# Reshaping a Minibinder for a Thioesterase, One Side Chain at a Time

The target is an acyl-coenzyme A thioesterase 13-like protein from Comatulida, and the binder is a 65-residue minibinder.

Target sequence: MAGSKSNATFQAIKQITQHVANTKRYDRVLRNIQVVSAKPGHCVCRLKVDEEHLNMYGTMHGGYISTLIDSVTTFALLSTEAGTAGVSVNLNVSFHKAAKPGDEVTIDGKVMKQGRTLAFTEAQLTNSDGVVLATGQHVKHVGSS

Starting binder sequence: SPDSDLIFYLRDPDDIRYTIRLARAVFRYIFGDTPLVERFVAEATRPNPDGTTRVDMLEAYRKLQ

Modelled complex:
Amino acid sequence: MAGSKSNATFQAIKQITQHVANTKRYDRVLRNIQVVSAKPGHCVCRLKVDEEHLNMYGTMHGGYISTLIDSVTTFALLSTEAGTAGVSVNLNVSFHKAAKPGDEVTIDGKVMKQGRTLAFTEAQLTNSDGVVLATGQHVKHVGSS
Amino acid sequence: SPDSDLIFYLRDPDDIRYTIRLARAVFRYIFGDTPLVERFVAEATRPNPDGTTRVDMLEAYRKLQ
Repeated sequence: MAGSKSNATFQAIKQITQHVANTKRYDRVLRNIQVVSAKPGHCVCRLKVDEEHLNMYGTMHGGYISTLIDSVTTFALLSTEAGTAGVSVNLNVSFHKAAKPGDEVTIDGKVMKQGRTLAFTEAQLTNSDGVVLATGQHVKHVGSS
Repeated sequence: SPDSDLIFYLRDPDDIRYTIRLARAVFRYIFGDTPLVERFVAEATRPNPDGTTRVDMLEAYRKLQ
């Protein structure tokens, strides 16, 4: 295990996932998300695709995929020296392959660069076979203005 | 509950500093930018007489709700 910082990061992200199950804020759409691993600047979560996550075609909704990327990259950012969730400047998502009900999707979010004012993060969604379902880039303002 | 097993103790000042900053960021994310955040942080990262710091974010969350 990568020491005490990884333990702290995992506990902190797990606390967030328990909070989202009980909030009235938009974050509640993340209920049932599970943290798989976490360390400074890197968070991996997993979610089983369920009926509430679907679009009109019966596959995982692109807006929900975008929410997962937004949130998991933010979890990764919280665990850095930035010490903040920041404010989104840009969220860019590319959709590669549909996910179906019952699929287990893994969301792997990383901080790629942490500047004084901007943080650059990325995420990838994969299915249980390791196939890329979506990728995303999330730039957040983190500066002390 | 299974999550109560996530209690751990720190002695290294760098790890303590990191964990306090992380806890603050997380409670601010959960509750917003409110003065109560520092009460949550203090409860989640309690120093002991033996020089360790006890970390328990879940207990702090439950206790101060």

Every structure and every effect described here is computed: a structure prediction model scores the interface, and no experiment has confirmed any of it.

## 1. A25P

The first mutant replaces Ala25, in the middle of the binder's helix 2, with proline. It is much less likely to bind, by the model, so the template stays as it is. Ala25 is a small residue resting against the target's Gly83. With Pro25, the model no longer settles on a way for the two proteins to dock. The likely reason is that proline disrupts helices, and helix 2 carries much of this interface.

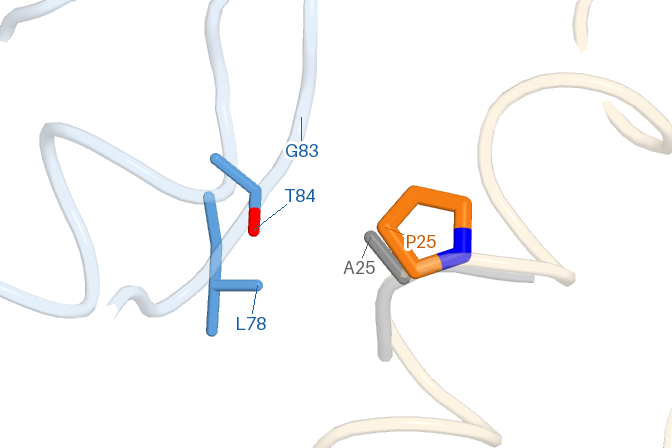
Close-up of A25P with the target's Leu78, Gly83 and Thr84 in blue, the old side chain in gray and the new one in orange. Throughout, dashed lines are the polar contacts of just the one model drawn; the discussion ignores those that don't recur across predictions.

## 2. M57F

Here Met57, on the binder's helix 4, becomes phenylalanine. The mutant is more likely to bind than the template, by the model, and Phe57 is carried forward. Met57 touches the target's Gln11 and Ala12, and its backbone hydrogen-bonds to Gln11. Phe57 gives up that hydrogen bond but keeps both neighbors and adds the target's Gln15, while the backbone of the binder's Asp5 picks up a hydrogen bond to Gln11. The broad, flat ring probably covers this patch better than the slim methionine chain.

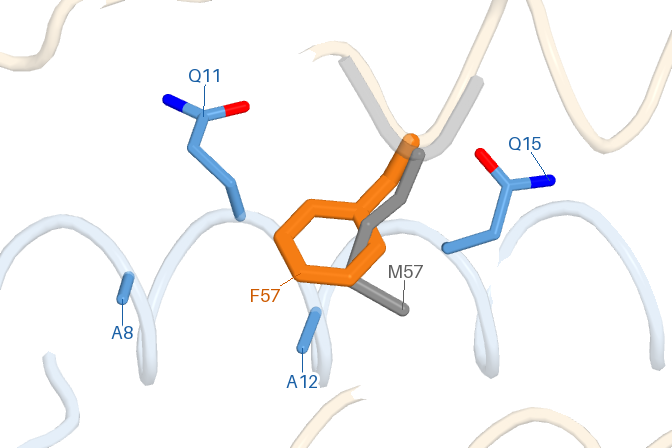
Close-up of M57F with the target's Ala8, Gln11, Ala12 and Gln15.

## 3. I20T

This replacement swaps Ile20, on helix 2, for threonine. By the model, the mutant is about as likely to bind as the template, which is kept. Neither side chain has a lasting contact with the target, which fits the flat result. One change appears next door, where the side chain of the binder's Arg21 gains a hydrogen bond to the backbone of the target's Thr80, with no visible benefit overall.

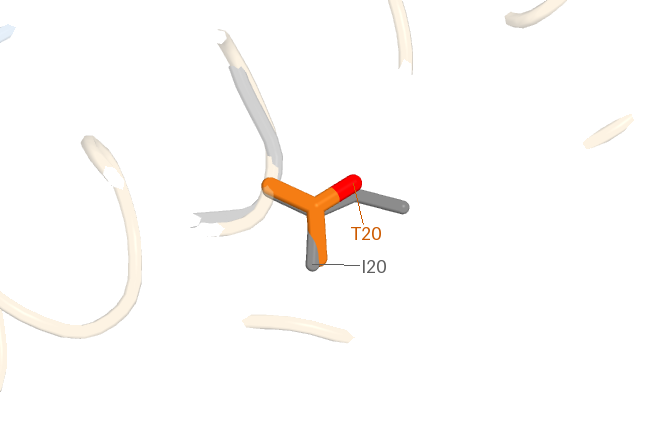
Close-up of I20T, where no target residue lies close enough to be drawn.

## 4. I30L

Ile30, further along helix 2, is replaced by leucine. The mutant is less likely to bind, by the model, and the template does not change. Ile30 sits against the target's Gln15, Ile16 and His19, and its backbone hydrogen-bonds to Arg25. Leu30 keeps Ile16 and His19 but loses Gln15 and the hydrogen bond. Since the two side chains are equally greasy and equal in size, the difference may come down to where the branch in the chain falls.

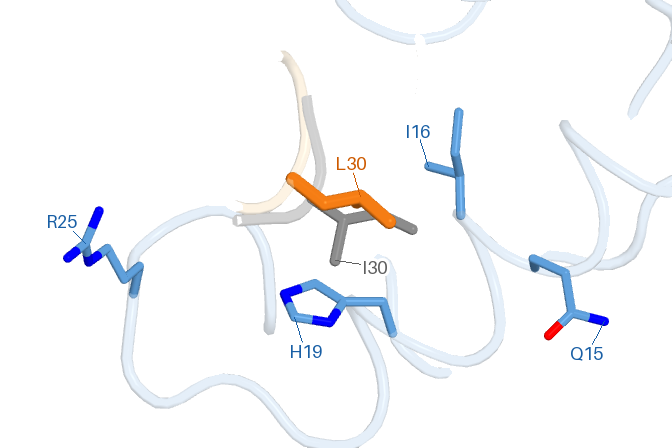
Close-up of I30L with the target's Gln15, Ile16, His19 and Arg25.

## 5. F27L

In this mutant Phe27, also on helix 2, becomes leucine. It is more likely to bind than the template, by the model, so Leu27 joins Phe57 in the template. The contacts do not explain why. Neither Phe27 nor Leu27 has a steady partner on the target, and the shifts elsewhere are mixed: the binder's Leu6 reaches the target's Gln15 and Arg21 bonds to the backbone of Thr80, while Phe8 loses Asn7 and Asp15 loses Ser4. Any benefit must be indirect, perhaps through the binder's own packing.

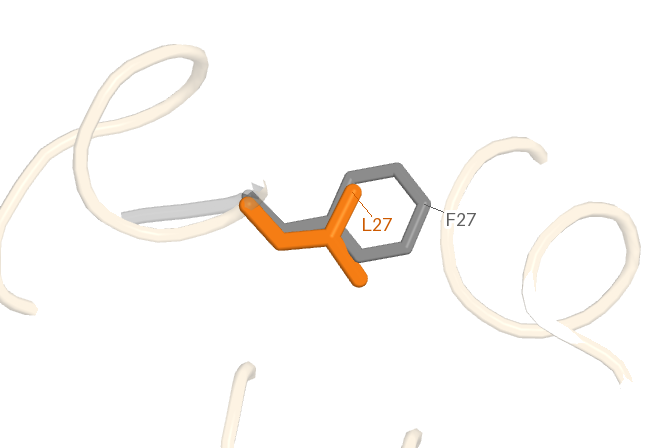
Close-up of F27L, where no target residue lies close enough to be drawn.

## 6. I30H

Position 30 returns, this time with histidine in place of isoleucine. The mutant is much less likely to bind, by the model, and is set aside. Ile30 lies against the target's Gln15, Ile16 and His19; with His30, the prediction offers no dependable docking at all. A plausible reason is polarity, since histidine is a poor substitute for a greasy side chain beside the target's Ile16.

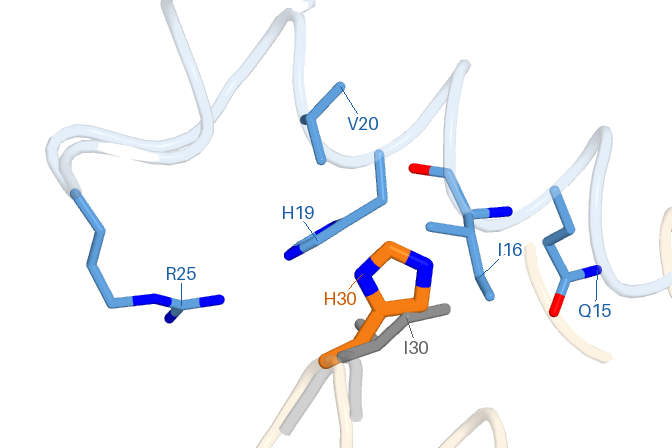
Close-up of I30H with the target's Gln15, Ile16, His19, Val20 and Arg25.

## 7. L6Y

Leu6, on the binder's short helix 1, gives way to tyrosine. By the model this mutant is much less likely to bind, and the template keeps its leucine. Leu6 nestles against the target's Gln11 and Gln15. Tyr6 leaves both and turns up beside Lys14, with a hydrogen bond to Gln18. The new bond evidently does not make up for the move; tyrosine is probably too bulky for the place leucine fills.

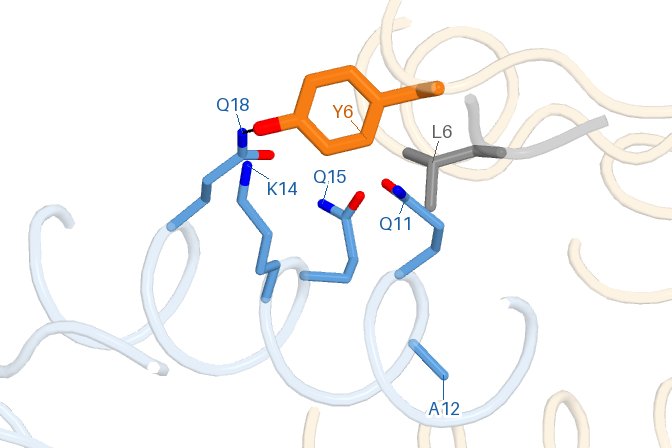
Close-up of L6Y with the target's Gln11, Ala12, Lys14, Gln15 and Gln18.

## 8. L22I

This replacement turns Leu22, on helix 2, into isoleucine. The result is a mutant much less likely to bind than the template, by the model, so Leu22 remains. Leu22 touches the target's Ala8, Thr9, Ala12 and Ser79, whereas Ile22 holds on to only Ala12 and Ser79. The binder's Leu6 also loses Gln11 and Gln15. Size and greasiness are unchanged, so shape is the likely culprit: isoleucine branches closer to the backbone and may not reach as far.

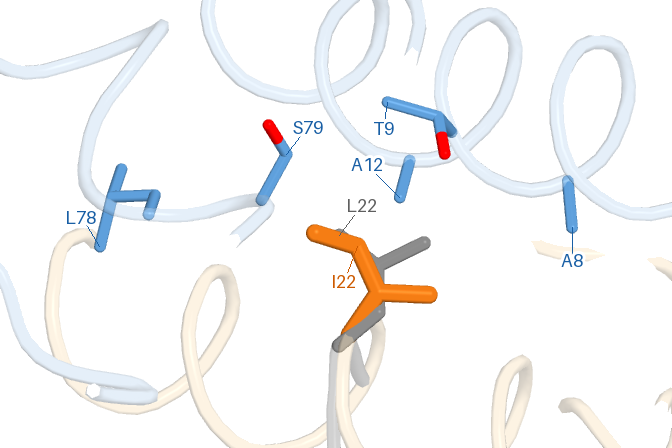
Close-up of L22I with the target's Ala8, Thr9, Ala12, Leu78 and Ser79.

## 9. F31K

Phe31, near the end of helix 2, is exchanged for lysine. The model rates the mutant much less likely to bind, and the template stands. Phe31 lies against the target's His19, but Lys31 has only a faint contact there. Nearby, the backbones of the binder's Tyr29 and Ile30 lose their hydrogen bonds to Arg25. A flexible charged chain offers His19 none of the flat aromatic surface that phenylalanine does, which may be why the contact fades.

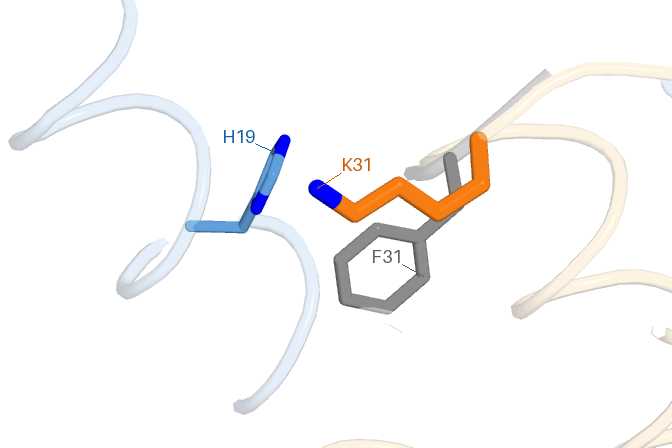
Close-up of F31K with the target's His19.

## 10. I30L, on the current template

The leucine replacement at position 30 is repeated, now with Leu27 in the background. This time the mutant is about as likely to bind as the template, by the model, and Ile30 is retained. Leu30 again loses the target's Gln15 and keeps Ile16 and His19, but here its backbone also keeps the hydrogen bond to Arg25. That may be why the replacement costs less than it did beside Phe27, although other contacts shift too, including the loss of the salt bridge between the binder's Arg21 and the target's Glu81.

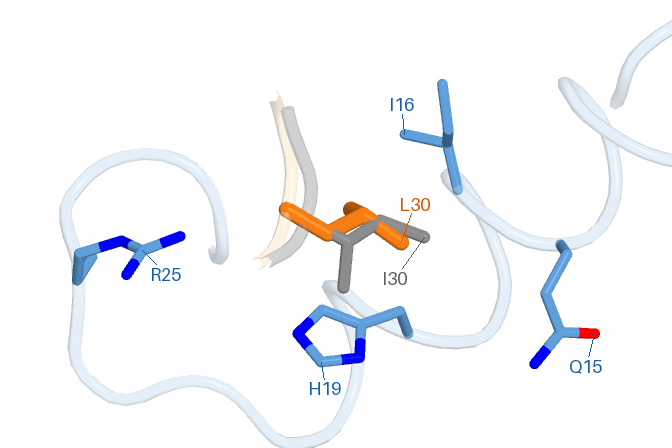
Close-up of I30L on the current template, with the target's Gln15, Ile16, His19 and Arg25.

## 11. A25D

Ala25 is tried again, with aspartate in its place. The mutant is much less likely to bind, by the model, and alanine stays. Instead of resting on the target's Gly83, Asp25 sits against Leu78. A charged group gains little beside a greasy leucine, which probably counts against it. There is damage further off as well: the binder's Asp14 loses its salt bridge with Lys5, and Leu6 loses Gln15.

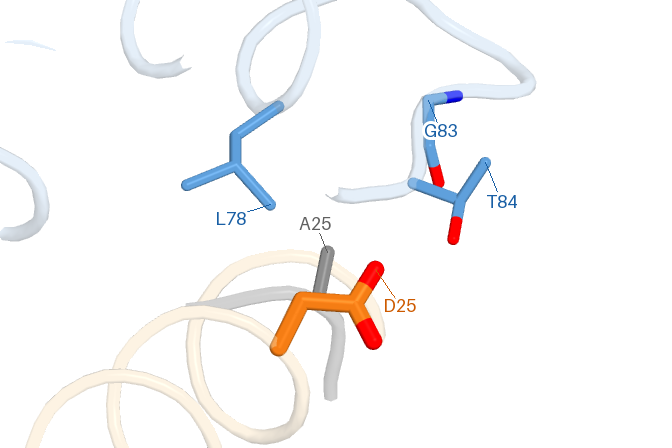
Close-up of A25D with the target's Leu78, Gly83 and Thr84.

## 12. D15E

Asp15, at the start of helix 2, becomes glutamate. By the model, this mutant is much less likely to bind than the template, which is left alone. Asp15 forms a salt bridge with the target's Lys5. Glu15 still touches Lys5 and hydrogen-bonds to Ser4, but the salt bridge is gone. The charge is the same, so the extra length is the probable problem. The binder's Leu6 also lets go of Gln11 and Gln15.

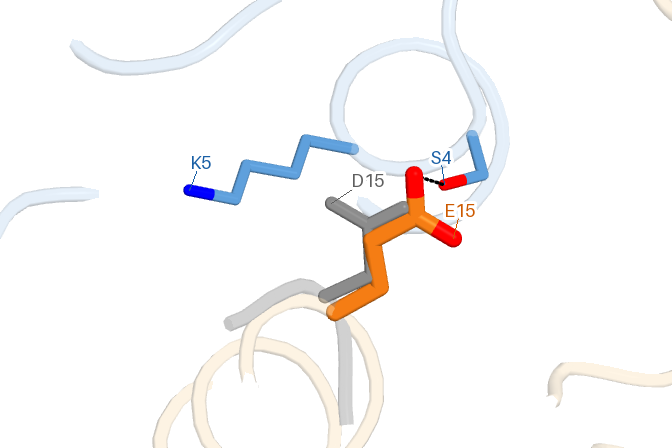
Close-up of D15E with the target's Ser4 and Lys5.

## 13. F57W

Phe57, which entered with the second mutant, is replaced by tryptophan. The mutant is much less likely to bind, by the model, so phenylalanine holds its place. Phe57 touches the target's Ala12 and Gln15, while Trp57 keeps only Ala12. Also lost are the contacts of the binder's Phe8 with Gln11 and of Phe31 with His19. An aromatic ring suits this spot, but tryptophan's larger one is probably too big.

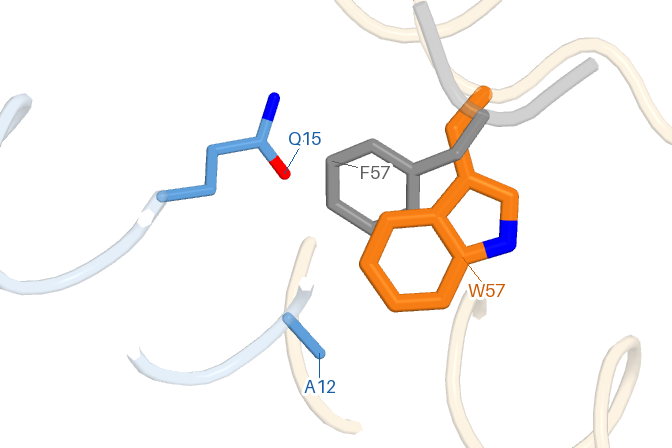
Close-up of F57W with the target's Ala12 and Gln15.

## 14. D5E

On helix 1, Asp5 is lengthened to glutamate. The mutant is much less likely to bind, by the model, and Asp5 is kept. Asp5 rests against the target's Gln11; Glu5 instead meets that residue through a backbone hydrogen bond. This local trade does not account for so large a drop. The clearer loss is next door, where the binder's Leu6 comes away from both Gln11 and Gln15, perhaps because the longer side chain shifts helix 1.

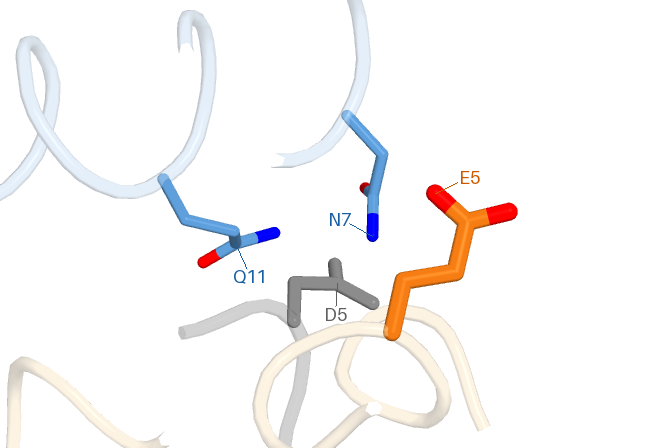
Close-up of D5E, the old binder laid onto the new pose, with the target's Asn7 and Gln11.

## 15. I30E

Position 30 now receives glutamate. By the model, the mutant is much less likely to bind, and isoleucine remains. Glu30 does form a salt bridge with the target's Arg25, and it still touches Ile16. In exchange, it loses Gln15, His19 and the backbone hydrogen bond to Arg25, and Leu6 loses its partners again. One salt bridge apparently does not repay placing a charge where a greasy side chain had been.

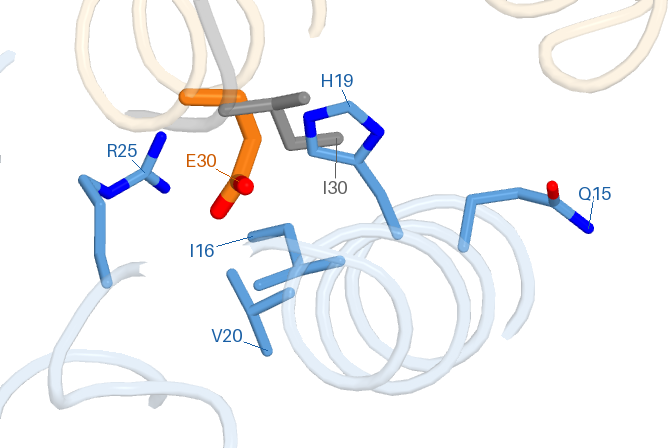
Close-up of I30E with the target's Gln15, Ile16, His19, Val20 and Arg25.

## 16. Y29L

Tyr29, on helix 2, is replaced by leucine. This makes the mutant much less likely to bind, by the model, and the tyrosine stays. Tyr29 spans the target's Ile16, Thr74, Phe75 and Leu78, with a backbone hydrogen bond to Arg25. Leu29 retains only Ile16. Leucine is greasy too, but it is smaller and has no ring, so it probably cannot cover the same surface.

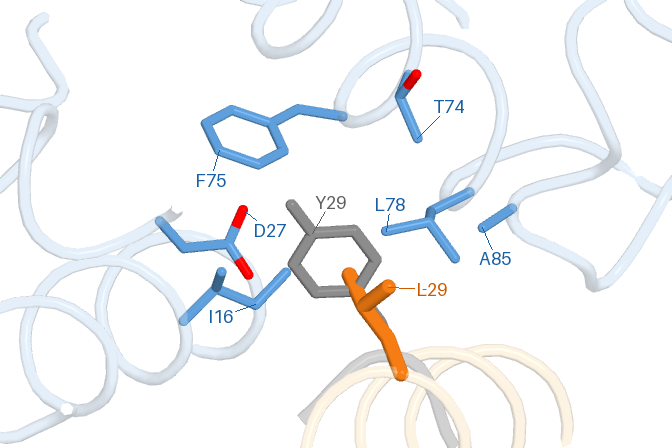
Close-up of Y29L with the target's Ile16, Asp27, Thr74, Phe75, Leu78 and Ala85.

## 17. F31R

Phe31 is replaced once more, by arginine. The mutant is much less likely to bind, by the model, and the template is unchanged. As with lysine, the contact with the target's His19 all but disappears. The binder's Phe57 loses Gln15 as well, and Tyr61 loses its hydrogen bond to the same residue. A second positive chain faring badly here suggests that His19 is better served by an uncharged aromatic.

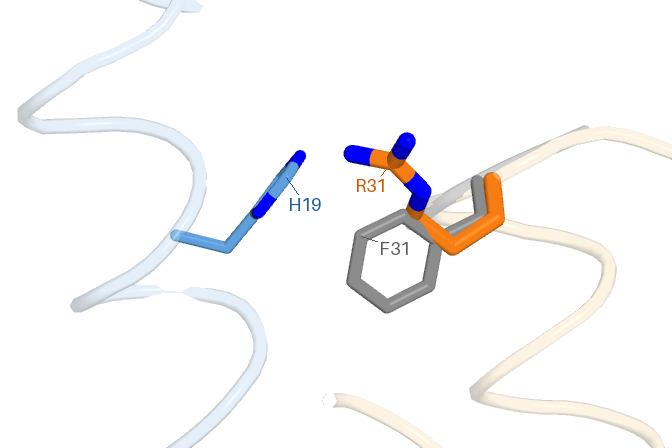
Close-up of F31R with the target's His19.

## The final design

The best design is the template with two replacements, M57F and F27L. It is much more likely to bind than the starting binder, by the model, and its predicted interface is a confident one.

Final binder sequence: SPDSDLIFYLRDPDDIRYTIRLARAVLRYIFGDTPLVERFVAEATRPNPDGTTRVDFLEAYRKLQ

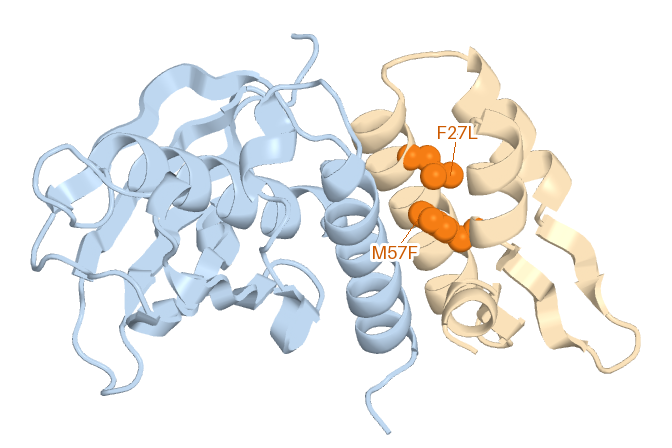
The whole final complex, with the target in pale blue, the binder in pale orange and the side chains that differ from the start as orange spheres.

## What this target wants from a binder

The predictions favor a binder whose helix 2 lies along the target with a mostly greasy face. Position 22 wants leucine, whose reach isoleucine does not match. Position 29 wants the large ring of tyrosine, and position 31 an aromatic rather than a positive charge beside the target's His19. Position 30 wants a greasy side chain: isoleucine is the safest, leucine ranges from equal to worse depending on the background, and histidine and glutamate do badly. Position 25 wants something small and helix-friendly, so both proline and a charge are best avoided.

Around the target's Gln11, Ala12 and Gln15, the predictions favor leucine at position 6 and phenylalanine at 57, where methionine does less well and tryptophan is worse still. Near the target's Lys5, a negative charge helps, but its length matters: aspartate at position 15 outdoes glutamate. Aspartate is also preferred at position 5, for reasons the contacts leave unclear.

Residues that do not touch the target can still count. Leucine beats phenylalanine at position 27 without any steady contact, while position 20 tolerates threonine. Tyr18, Arg21 and Val26 also make contacts in the final model, but they were never varied, so how much they matter remains open.